Our target is a ubiquitin-like protease family profile domain-containing protein from Bradyrhizobium, possibly just one domain of it: MADFLFLPVNDASATDLNRRGSHWSFLLVDRRVRGRLVAYHYDSVLGYNDRFAATIAERVGANLQDAPISQQRNEYDCGVFVVDGTRALVSRLAAGPQPDLNLRNLVVDRRAL

We start from this antibody Fv, with each chain numbered sequentially: VH: QVQLQQSDAELVKPGASVKISCKASGYDFTLYHMHWVKQKPEQGLEWIGYIHPRKGTTKYNEKFKGKATLTADKSSSTAYMQLNSLTSEDSAVYFCKMGPPGYWGQGTTLTVSS VL: DIVMTQSQKFMSTSLGNRVSVTCKASQNIQIVLAWFQQKPGQSPKTLIYSATRRFSGVPDRFTGSGSGTDFTLTINNVQSEDLAEYFCQQYYSDPETFGGGTKLEIK

Folding the sequences together gives this model.
């Protein structure tokens, strides 16, 4: 069983076909402490996906926490933040037992997509 | 400098309709939901609903379905709330509010009087 | 509907003191909670969202804490301009609902 789980978050509604998703964020779920799962929510438009992240956290039995990440300045870069944020966190998780989960200084690169 | 500028106070008769405007500036109007909130003196705050300006989709508090209609005009960065079949119970201050993070409009006072 | 309860309607304090305003949700809302300040005759202003995140321009003497059902807004080093009513709001599920408010008086 993996210690960490990355889950995408979108504002789409499966129950309202007229409500298409317009924004992506992600969760890092820390499963290292049995019975005390924590889901860190990284949203490059802070606050936007809070309820959707909370719904996913509930389904996986995790307590949701807000996590720092640099903020996008346009309407179309959220996917780049998800990819580059995930890539940075994966790299940090591989490097040691106490990774820095703070992405406030994340630099995004569209070319790497 | 985000600003939500609402239309002026209204004095109207029972049975009439009113349309309150909320003009947004200083941010991407299409990036956030626009919410509407009712406040009566001594009765607190009630959520009316929201509109997604890009998609045009709406969500209403069941209490306000049939009472309120939310629309948005992307070209003018303006959200609107129409209130129908007005009664004295509709007398209140109405706010528009940007979704999280949330800036509030200055409020529009509606007085429904015989 | 999720009921948001602020059990203290009024609180009184002195300048420089620390006060805590509490809010209880009728069900688990994770961290999907905001706090607002409303001064007499003014529109509300957002203080906190995501339960703990200060909104732009909010002094760091305002802090939010809690998750699940129990939430606290703490005001350290209370200033005269903090005379206001404070509301919590859940935005976890529709309809979004507000607490009844807590009026802070400063002696």
């Amino acid at each position: 069983m993996a210690d960490f789980l990355f889950l995408p978050v979108n504002d789409a509604s499966a129950t309202d076909l007229n409500r298409r998703g317009s924004h992506w964020s992600f969760l890092l779920v820390d499963r290292r402490v049995r019975g005390r799962l924590v889901a860190y929510h990284y949203d490059s438009v802070l606050g936007y996906n809070d309820r959707f992240a909370a719904t996913i956290a509930e389904r996986v039995g995790a307590n949701l926490q807000d996590a720092p990440i640099s903020q996008q300045r346009n309407e179309y870069d959220c996917g780049v933040f998800v990819v580059d944020g995930t890539r940075a966190l994966v790299s940090r998780l591989a490097a040691g037992p106490q990774p820095d989960l703070n992405l406030r200084n994340l630099v995004v690169d569209r070319r790497a997509l | 400098q985000v600003q939500l500028q609402q239309s002026d106070a209204e004095l109207v008769k029972p049975g009439a309709s009113v349309k309150i405007s909320c003009k947004a500036s200083g941010y991407d109007f299409t990036l956030y939901h626009m919410h509407w909130v009712k406040q009566k003196p001594e009765q607190g705050l009630e959520w009316i609903g929201y509109i997604h300006p890009r998609k045009g989709t709406t969500k209403y508090n069941e209490k306000f379905k049939g009472k309120a209609t939310l629309t948005a005009d992307k070209s003018s960065s303006t959200a609107y709330m129409q209130l129908n079949s007005l009664t004295s119970e509709d007398s209140a201050v109405y706010f528009c509010k940007m979704g999280p993070p949330g800036y509030w409009g200055q409020g529009t006072t509606l007085t429904v009087s015989s | 509907d999720i009921v948001m309860t602020q059990s203290q309607k009024f609180m009184s304090t002195s300048l420089g003191n620390r006060v805590s305003v509490t809010c209880k949700a009728s069900q688990n809302i994770q961290i999907v909670l905001a706090w607002f300040q409303q001064k007499p005759g003014q529109s509300p202003k957002t203080l906190i969202y995501s339960a703990t995140r200060r909104f732009s321009g909010v002094p760091d003497r305002f802090t939010g804490s809690g998750s699940g059902t129990d939430f606290t807004l703490t005001i350290n080093n209370v200033q005269s301009e903090d005379l206001a009513e404070y509301f919590c709001q859940q935005y976890y599920s529709d309809p979004e609902t507000f607490g009844g408010g807590t009026k802070l008086e400063i002696k």

Every structure here is predicted, and every binding outcome is inferred from those structures, with nothing measured.

The first step is heavy p.Tyr50Arg + heavy p.Thr57Ile + light p.Tyr91Asp, and predicted binding is weaker. Light Tyr91 rests against target Asp50 and hydrogen-bonds to it; aspartate gives that up and forms a salt bridge with target Arg51. Heavy Arg50 puts a positive charge near that same arginine, while heavy position 57 shifts from target Asn18 to Arg19. Repulsion or the lost contacts could be responsible, but we cannot separate them. The starting design remains the current lead.

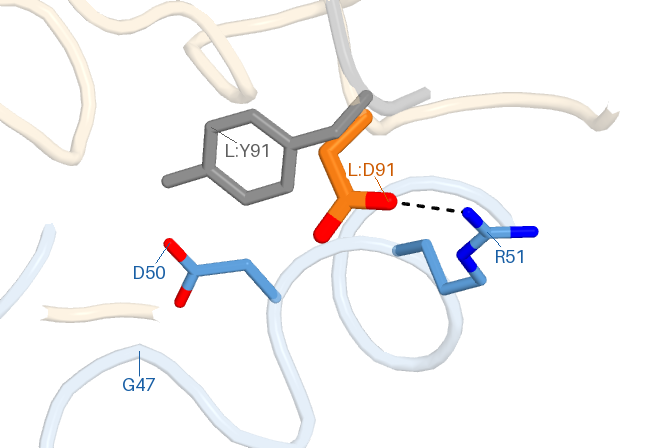
Light p.Tyr91Asp is shown with the old side chain in gray, the new one in orange, and target Gly47, Asp50 and Arg51 in blue. The close-ups each come from a single predicted structure, whose polar contacts are dashed; the text goes by what most predictions agree on, which may be fewer bonds.

Next comes heavy p.Thr57Ser, which is predicted to be harmless. The threonine, in CDR-H2, leans on target Asn18, whereas the smaller serine finds no steady partner. That contact seems to be worth little. With no gain, we keep the current lead, as we do after any neutral step.

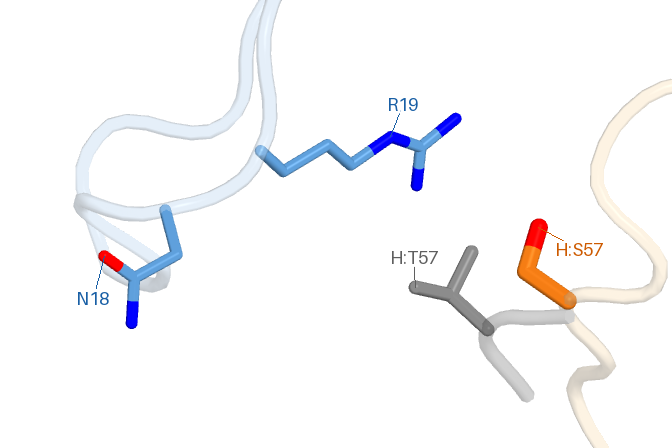
Heavy p.Thr57Ser appears beside target Asn18 and Arg19.

With heavy p.Tyr50Arg + light p.Tyr49Asn + light p.Arg53Ser, predicted affinity holds steady. Heavy Arg50 again sits near target Arg51. Light Asn49 only grazes target Leu46, where tyrosine covered Leu46 and Gly47. Light Ser53 loses the arginine's contact with Leu46 and replaces its salt bridge to target Asp66 with a hydrogen bond. The contacts do not explain why this is tolerated, but heavy Arg50 now looks less likely to be the sole cause of the first setback.

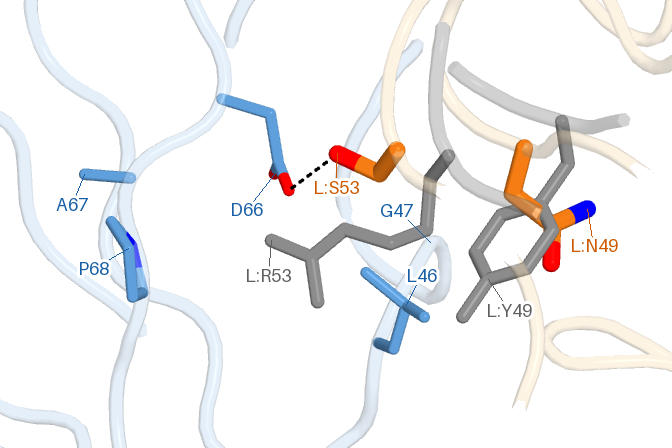
Light p.Tyr49Asn + light p.Arg53Ser is drawn with target Leu46, Gly47, Asp66 and Pro68.

Now take light p.Ser50Thr, in CDR-L2. Predicted binding is about the same. Threonine retains a hydroxyl, so the hydrogen bond to target Asp50 survives, as does the contact with Asp66. It also presses against Asp50, to no evident benefit.

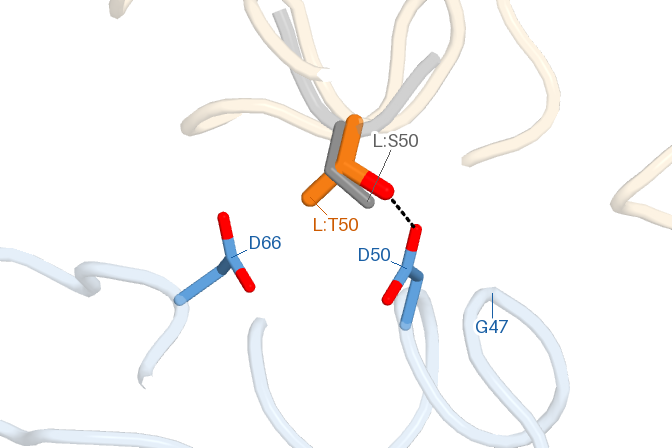
Light p.Ser50Thr is seen with target Gly47, Asp50 and Asp66.

Heavy p.Tyr50His leaves predicted affinity essentially unchanged. The tyrosine only brushes target Arg19, and histidine makes no lasting contact, which suggests a peripheral position. Nearby, heavy His33 meets target Tyr48 and heavy Lys55 meets target Ser22, without a net gain.

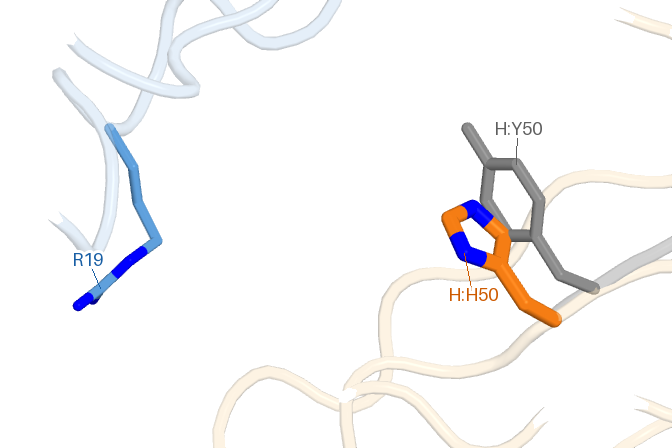
Heavy p.Tyr50His is shown near target Arg19.

The next step, heavy p.Arg54Asn, is predicted to be harmless. A salt bridge to target Glu75 becomes a hydrogen bond, and heavy Lys55 lets go of the backbone of target Arg20. A neutral polar partner apparently serves Glu75 about as well as a charged one.

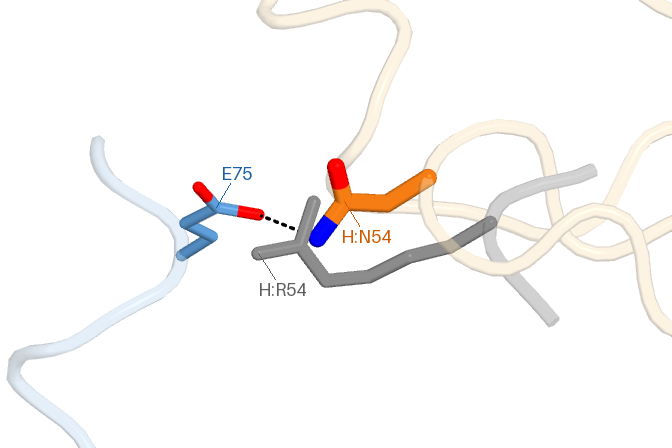
Heavy p.Arg54Asn appears with target Glu75.

We move to heavy p.Pro101Leu + light p.Asn28Tyr + light p.Tyr91Gln, and predicted affinity falls sharply. In the current lead, heavy Pro101 lies against target Leu46, light Asn28 skims Glu58, and light Tyr91 engages Asp50 and Arg51. The variant cannot be placed reliably on the target, so we have no new contacts to read. Losing a proline might loosen CDR-H3, but any of these mutations could contribute. We keep none.

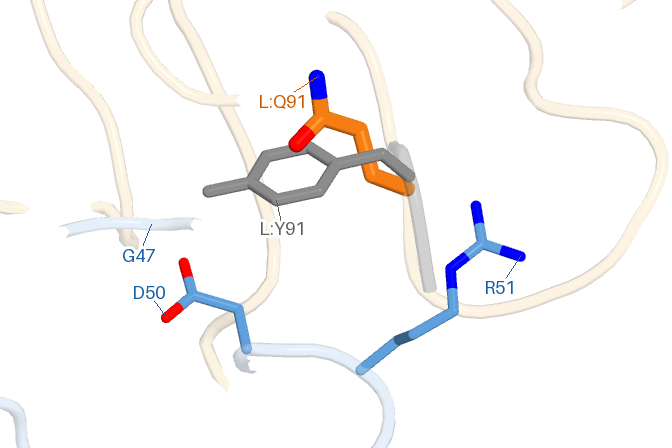
Light p.Tyr91Gln, with the variant laid onto the earlier design's pose, is shown with target Gly47, Asp50 and Arg51.

Turn to CDR-H1 and heavy p.Tyr32Thr. Predicted binding is stronger. Tyrosine contacts target Val45, while the smaller threonine contacts Tyr48. Along the loop, heavy Asp28 now touches target Asn74 and hydrogen-bonds to the backbone of Glu75, and heavy Thr30 also reaches Glu75. Some contacts with target Arg20, Leu46 and Gly47 disappear. Plausibly, removing the bulky ring lets the loop settle closer. This design becomes the current lead.

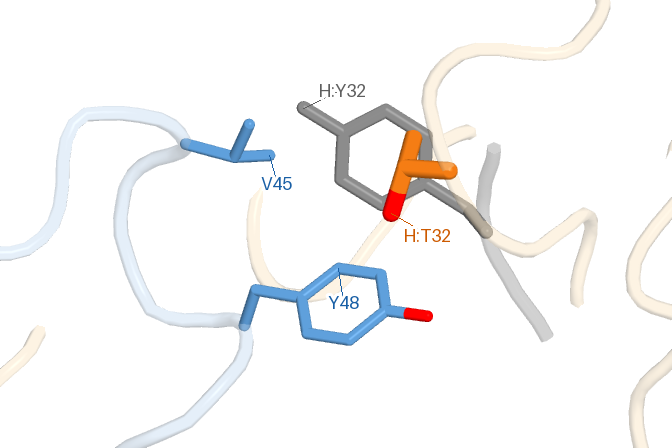
Heavy p.Tyr32Thr is drawn with target Val45 and Tyr48.

On that background, heavy p.Thr30Asn makes little difference to predicted binding. Either small polar residue sits against target Glu75. Heavy Lys55 regains its hydrogen bond to the target Arg20 backbone, but heavy Asp28 brings its negative charge near Glu75, and these effects may offset each other.

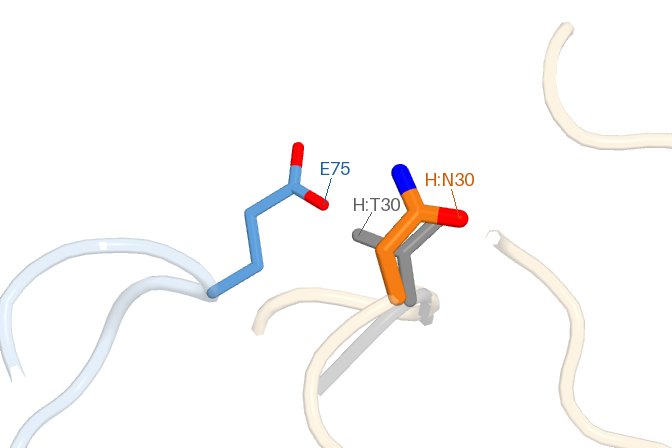
Heavy p.Thr30Asn is seen beside target Glu75.

What about heavy p.Lys55Tyr? Predicted affinity stays level. In the current lead, this lysine forms a salt bridge with target Asp11 and both touches and hydrogen-bonds to Ser22. Tyrosine hardly reaches Ser22, and heavy Thr30 slips off target Glu75. Perhaps the lysine's polar contacts only just repay the cost of shedding water.

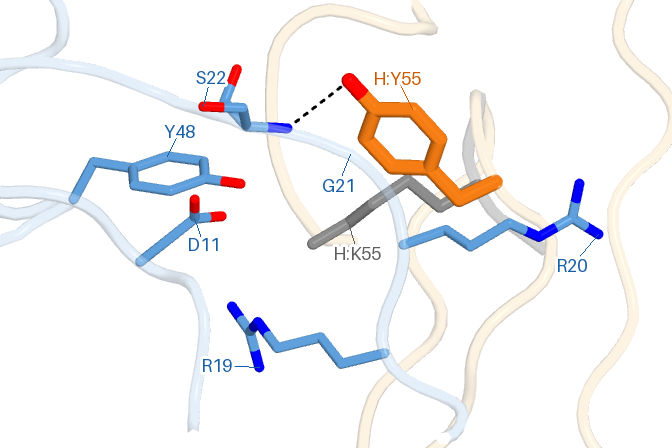
Heavy p.Lys55Tyr appears among target Asp11, Arg19, Ser22 and Tyr48.

Next door, heavy p.Arg54Lys is predicted to be neutral. Lysine preserves the packing and salt bridge with target Glu75 but lacks the arginine's hydrogen bonds to Ser22. Those bonds therefore look dispensable.

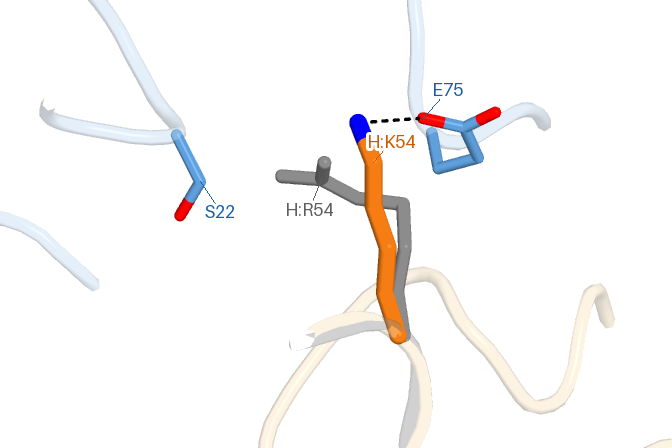
Heavy p.Arg54Lys is shown with target Ser22 and Glu75.

In the framework we try light p.Tyr49Val, and predicted affinity rises. Both residues touch target Leu46, but with valine, light Arg53 returns to that leucine too, and heavy Asp28 settles against target Glu75. A compact hydrophobic side chain may suit Leu46 while leaving room for its neighbor. Asparagine, also small but polar, scarcely reached it, although other mutations were present then. Valine joins heavy Thr32 in the current lead.

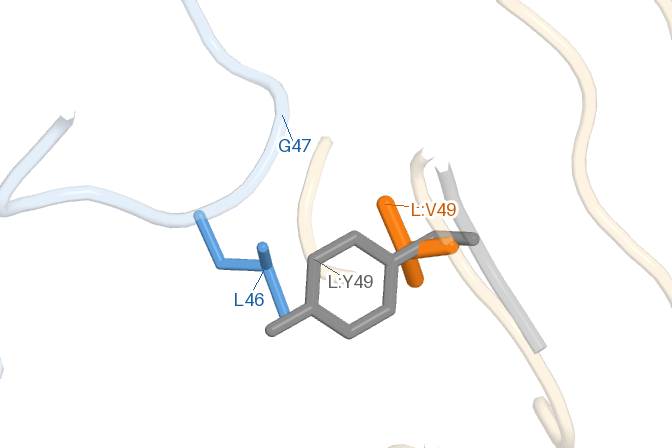
Light p.Tyr49Val is drawn beside target Leu46 and Gly47.

Then comes heavy p.Lys55His + light p.Gln30His + light p.Tyr92Arg, which is predicted to be helpful. Light Tyr92 touches Ala54 on a target helix and hydrogen-bonds to Glu58. Arginine keeps the Ala54 contact, makes a salt bridge with Glu58, and hydrogen-bonds to Thr55 and the Arg51 backbone. Light His30 lies against Ala54 and Glu58, as glutamine did. Heavy His55 loses the salt bridge to target Asp11 but also removes a positive charge near Arg19. The new arginine's network is an appealing explanation, though this step does not isolate it. All three mutations enter the current lead.

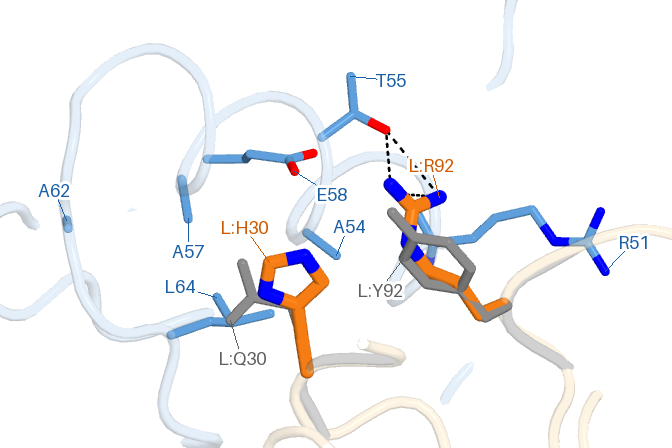
Light p.Gln30His + light p.Tyr92Arg is seen with target Arg51, Ala54, Thr55 and Glu58.

Now consider light p.Ser50Asn + light p.Arg92Phe + light p.Asp94Phe, a combination predicted to be harmful. The phenylalanines both lie against target Arg51, but the salt bridges from light Arg92 to target Glu58 and from light Asp94 to target Arg51 vanish, along with the bond to Thr55. Light Asn50 keeps the hydrogen bond to target Asp50 and adds one to Asp66. Aromatic rings probably substitute poorly for complementary charges on this helix, though no single mutation can be blamed. The current lead stands.

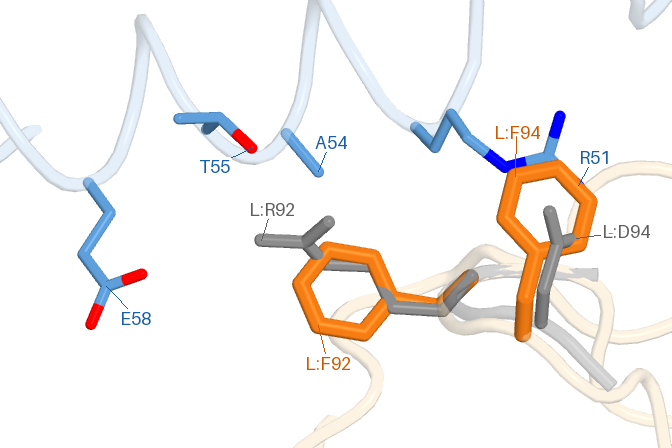
Light p.Arg92Phe + light p.Asp94Phe appears with target Arg51, Ala54, Thr55 and Glu58.

With heavy p.Arg54Ser, predicted binding hardly moves. Arginine spans target Ser22 and Glu75 with packing, backbone hydrogen bonds and a salt bridge to the glutamate; serine simply hydrogen-bonds to Glu75. Elsewhere, heavy Pro101 picks up target Leu46, and heavy Asp28 stops pressing on Glu75. As with asparagine and lysine, some polar link to Glu75 seems sufficient.

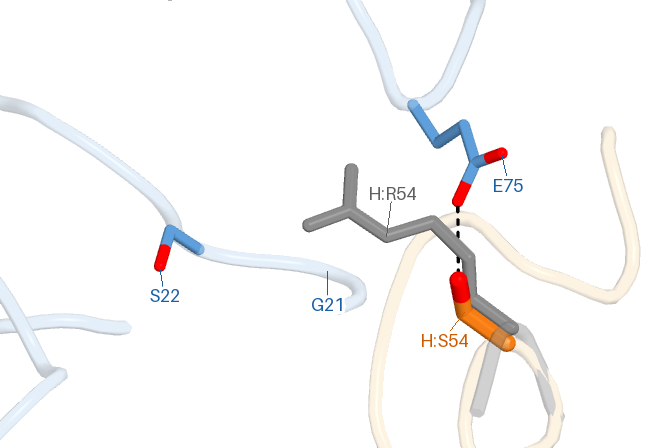
Heavy p.Arg54Ser is shown with target Gly21, Ser22 and Glu75.

Back in CDR-L3, light p.Tyr91Lys is predicted to be harmless. The tyrosine's contacts with target Asp50 go, while the hydrogen bond from its backbone to target Arg51 stays. So the ring appears replaceable in this background, which cautions us against blaming its loss alone for the earlier setbacks involving aspartate and glutamine. We keep tyrosine.

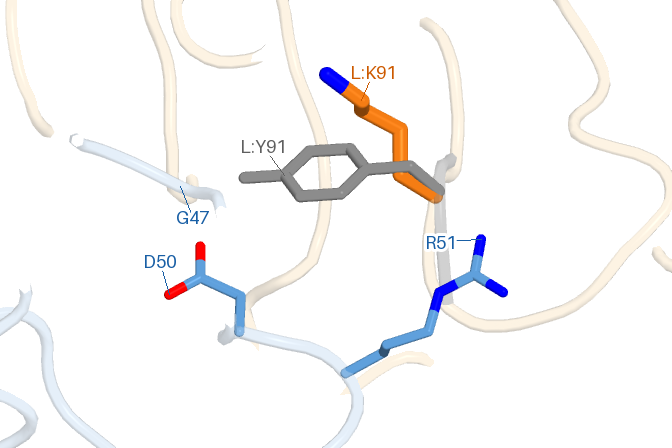
Light p.Tyr91Lys is drawn with target Gly47, Asp50 and Arg51.

The best design overall carries heavy p.Tyr32Thr + heavy p.Lys55His + light p.Gln30His + light p.Tyr49Val + light p.Tyr92Arg. Its interface is confidently modelled, and its predicted binding is far stronger than at the start.

Here is its sequence: VH: QVQLQQSDAELVKPGASVKISCKASGYDFTLTHMHWVKQKPEQGLEWIGYIHPRHGTTKYNEKFKGKATLTADKSSSTAYMQLNSLTSEDSAVYFCKMGPPGYWGQGTTLTVSS VL: DIVMTQSQKFMSTSLGNRVSVTCKASQNIHIVLAWFQQKPGQSPKTLIVSATRRFSGVPDRFTGSGSGTDFTLTINNVQSEDLAEYFCQQYRSDPETFGGGTKLEIK

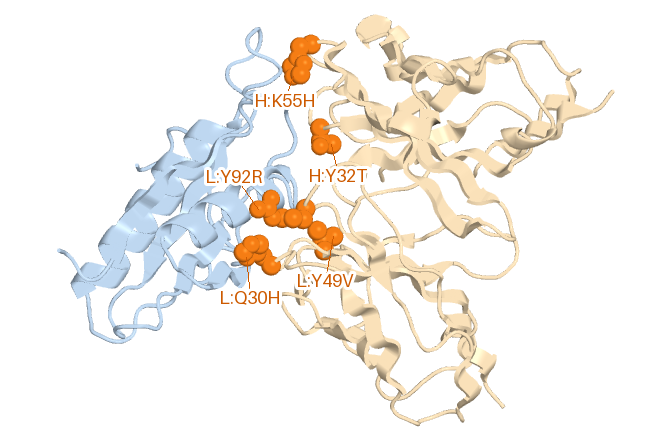
The whole final complex shows the target in pale blue, the binder in pale orange, and side chains that differ from the start as orange spheres.

So what does this target want? Along its charged helix, the predictions favor complementary charges: arginine at light 92 for target Glu58, and acids at light 94 and 96 for target Arg51. A small hydrogen-bonding residue at light 50 serves target Asp50, while light Ile31 and Arg53 meet the stretch around target Asp66.

They also favor compact side chains over tyrosine in two places: threonine at heavy 32, against target Tyr48, and valine at light 49, against target Leu46. Heavy 54 accepts each polar partner tried for target Glu75, and heavy 30, 50, 55 and 57 show some freedom.

What the predictions disfavor comes from combined mutations, so it is less certain. Be wary of replacing the charges at light 92 and 94 with aromatic rings, of putting an acid at light 91 beside target Asp50, and of changing heavy Pro101 together with light 28 and 91.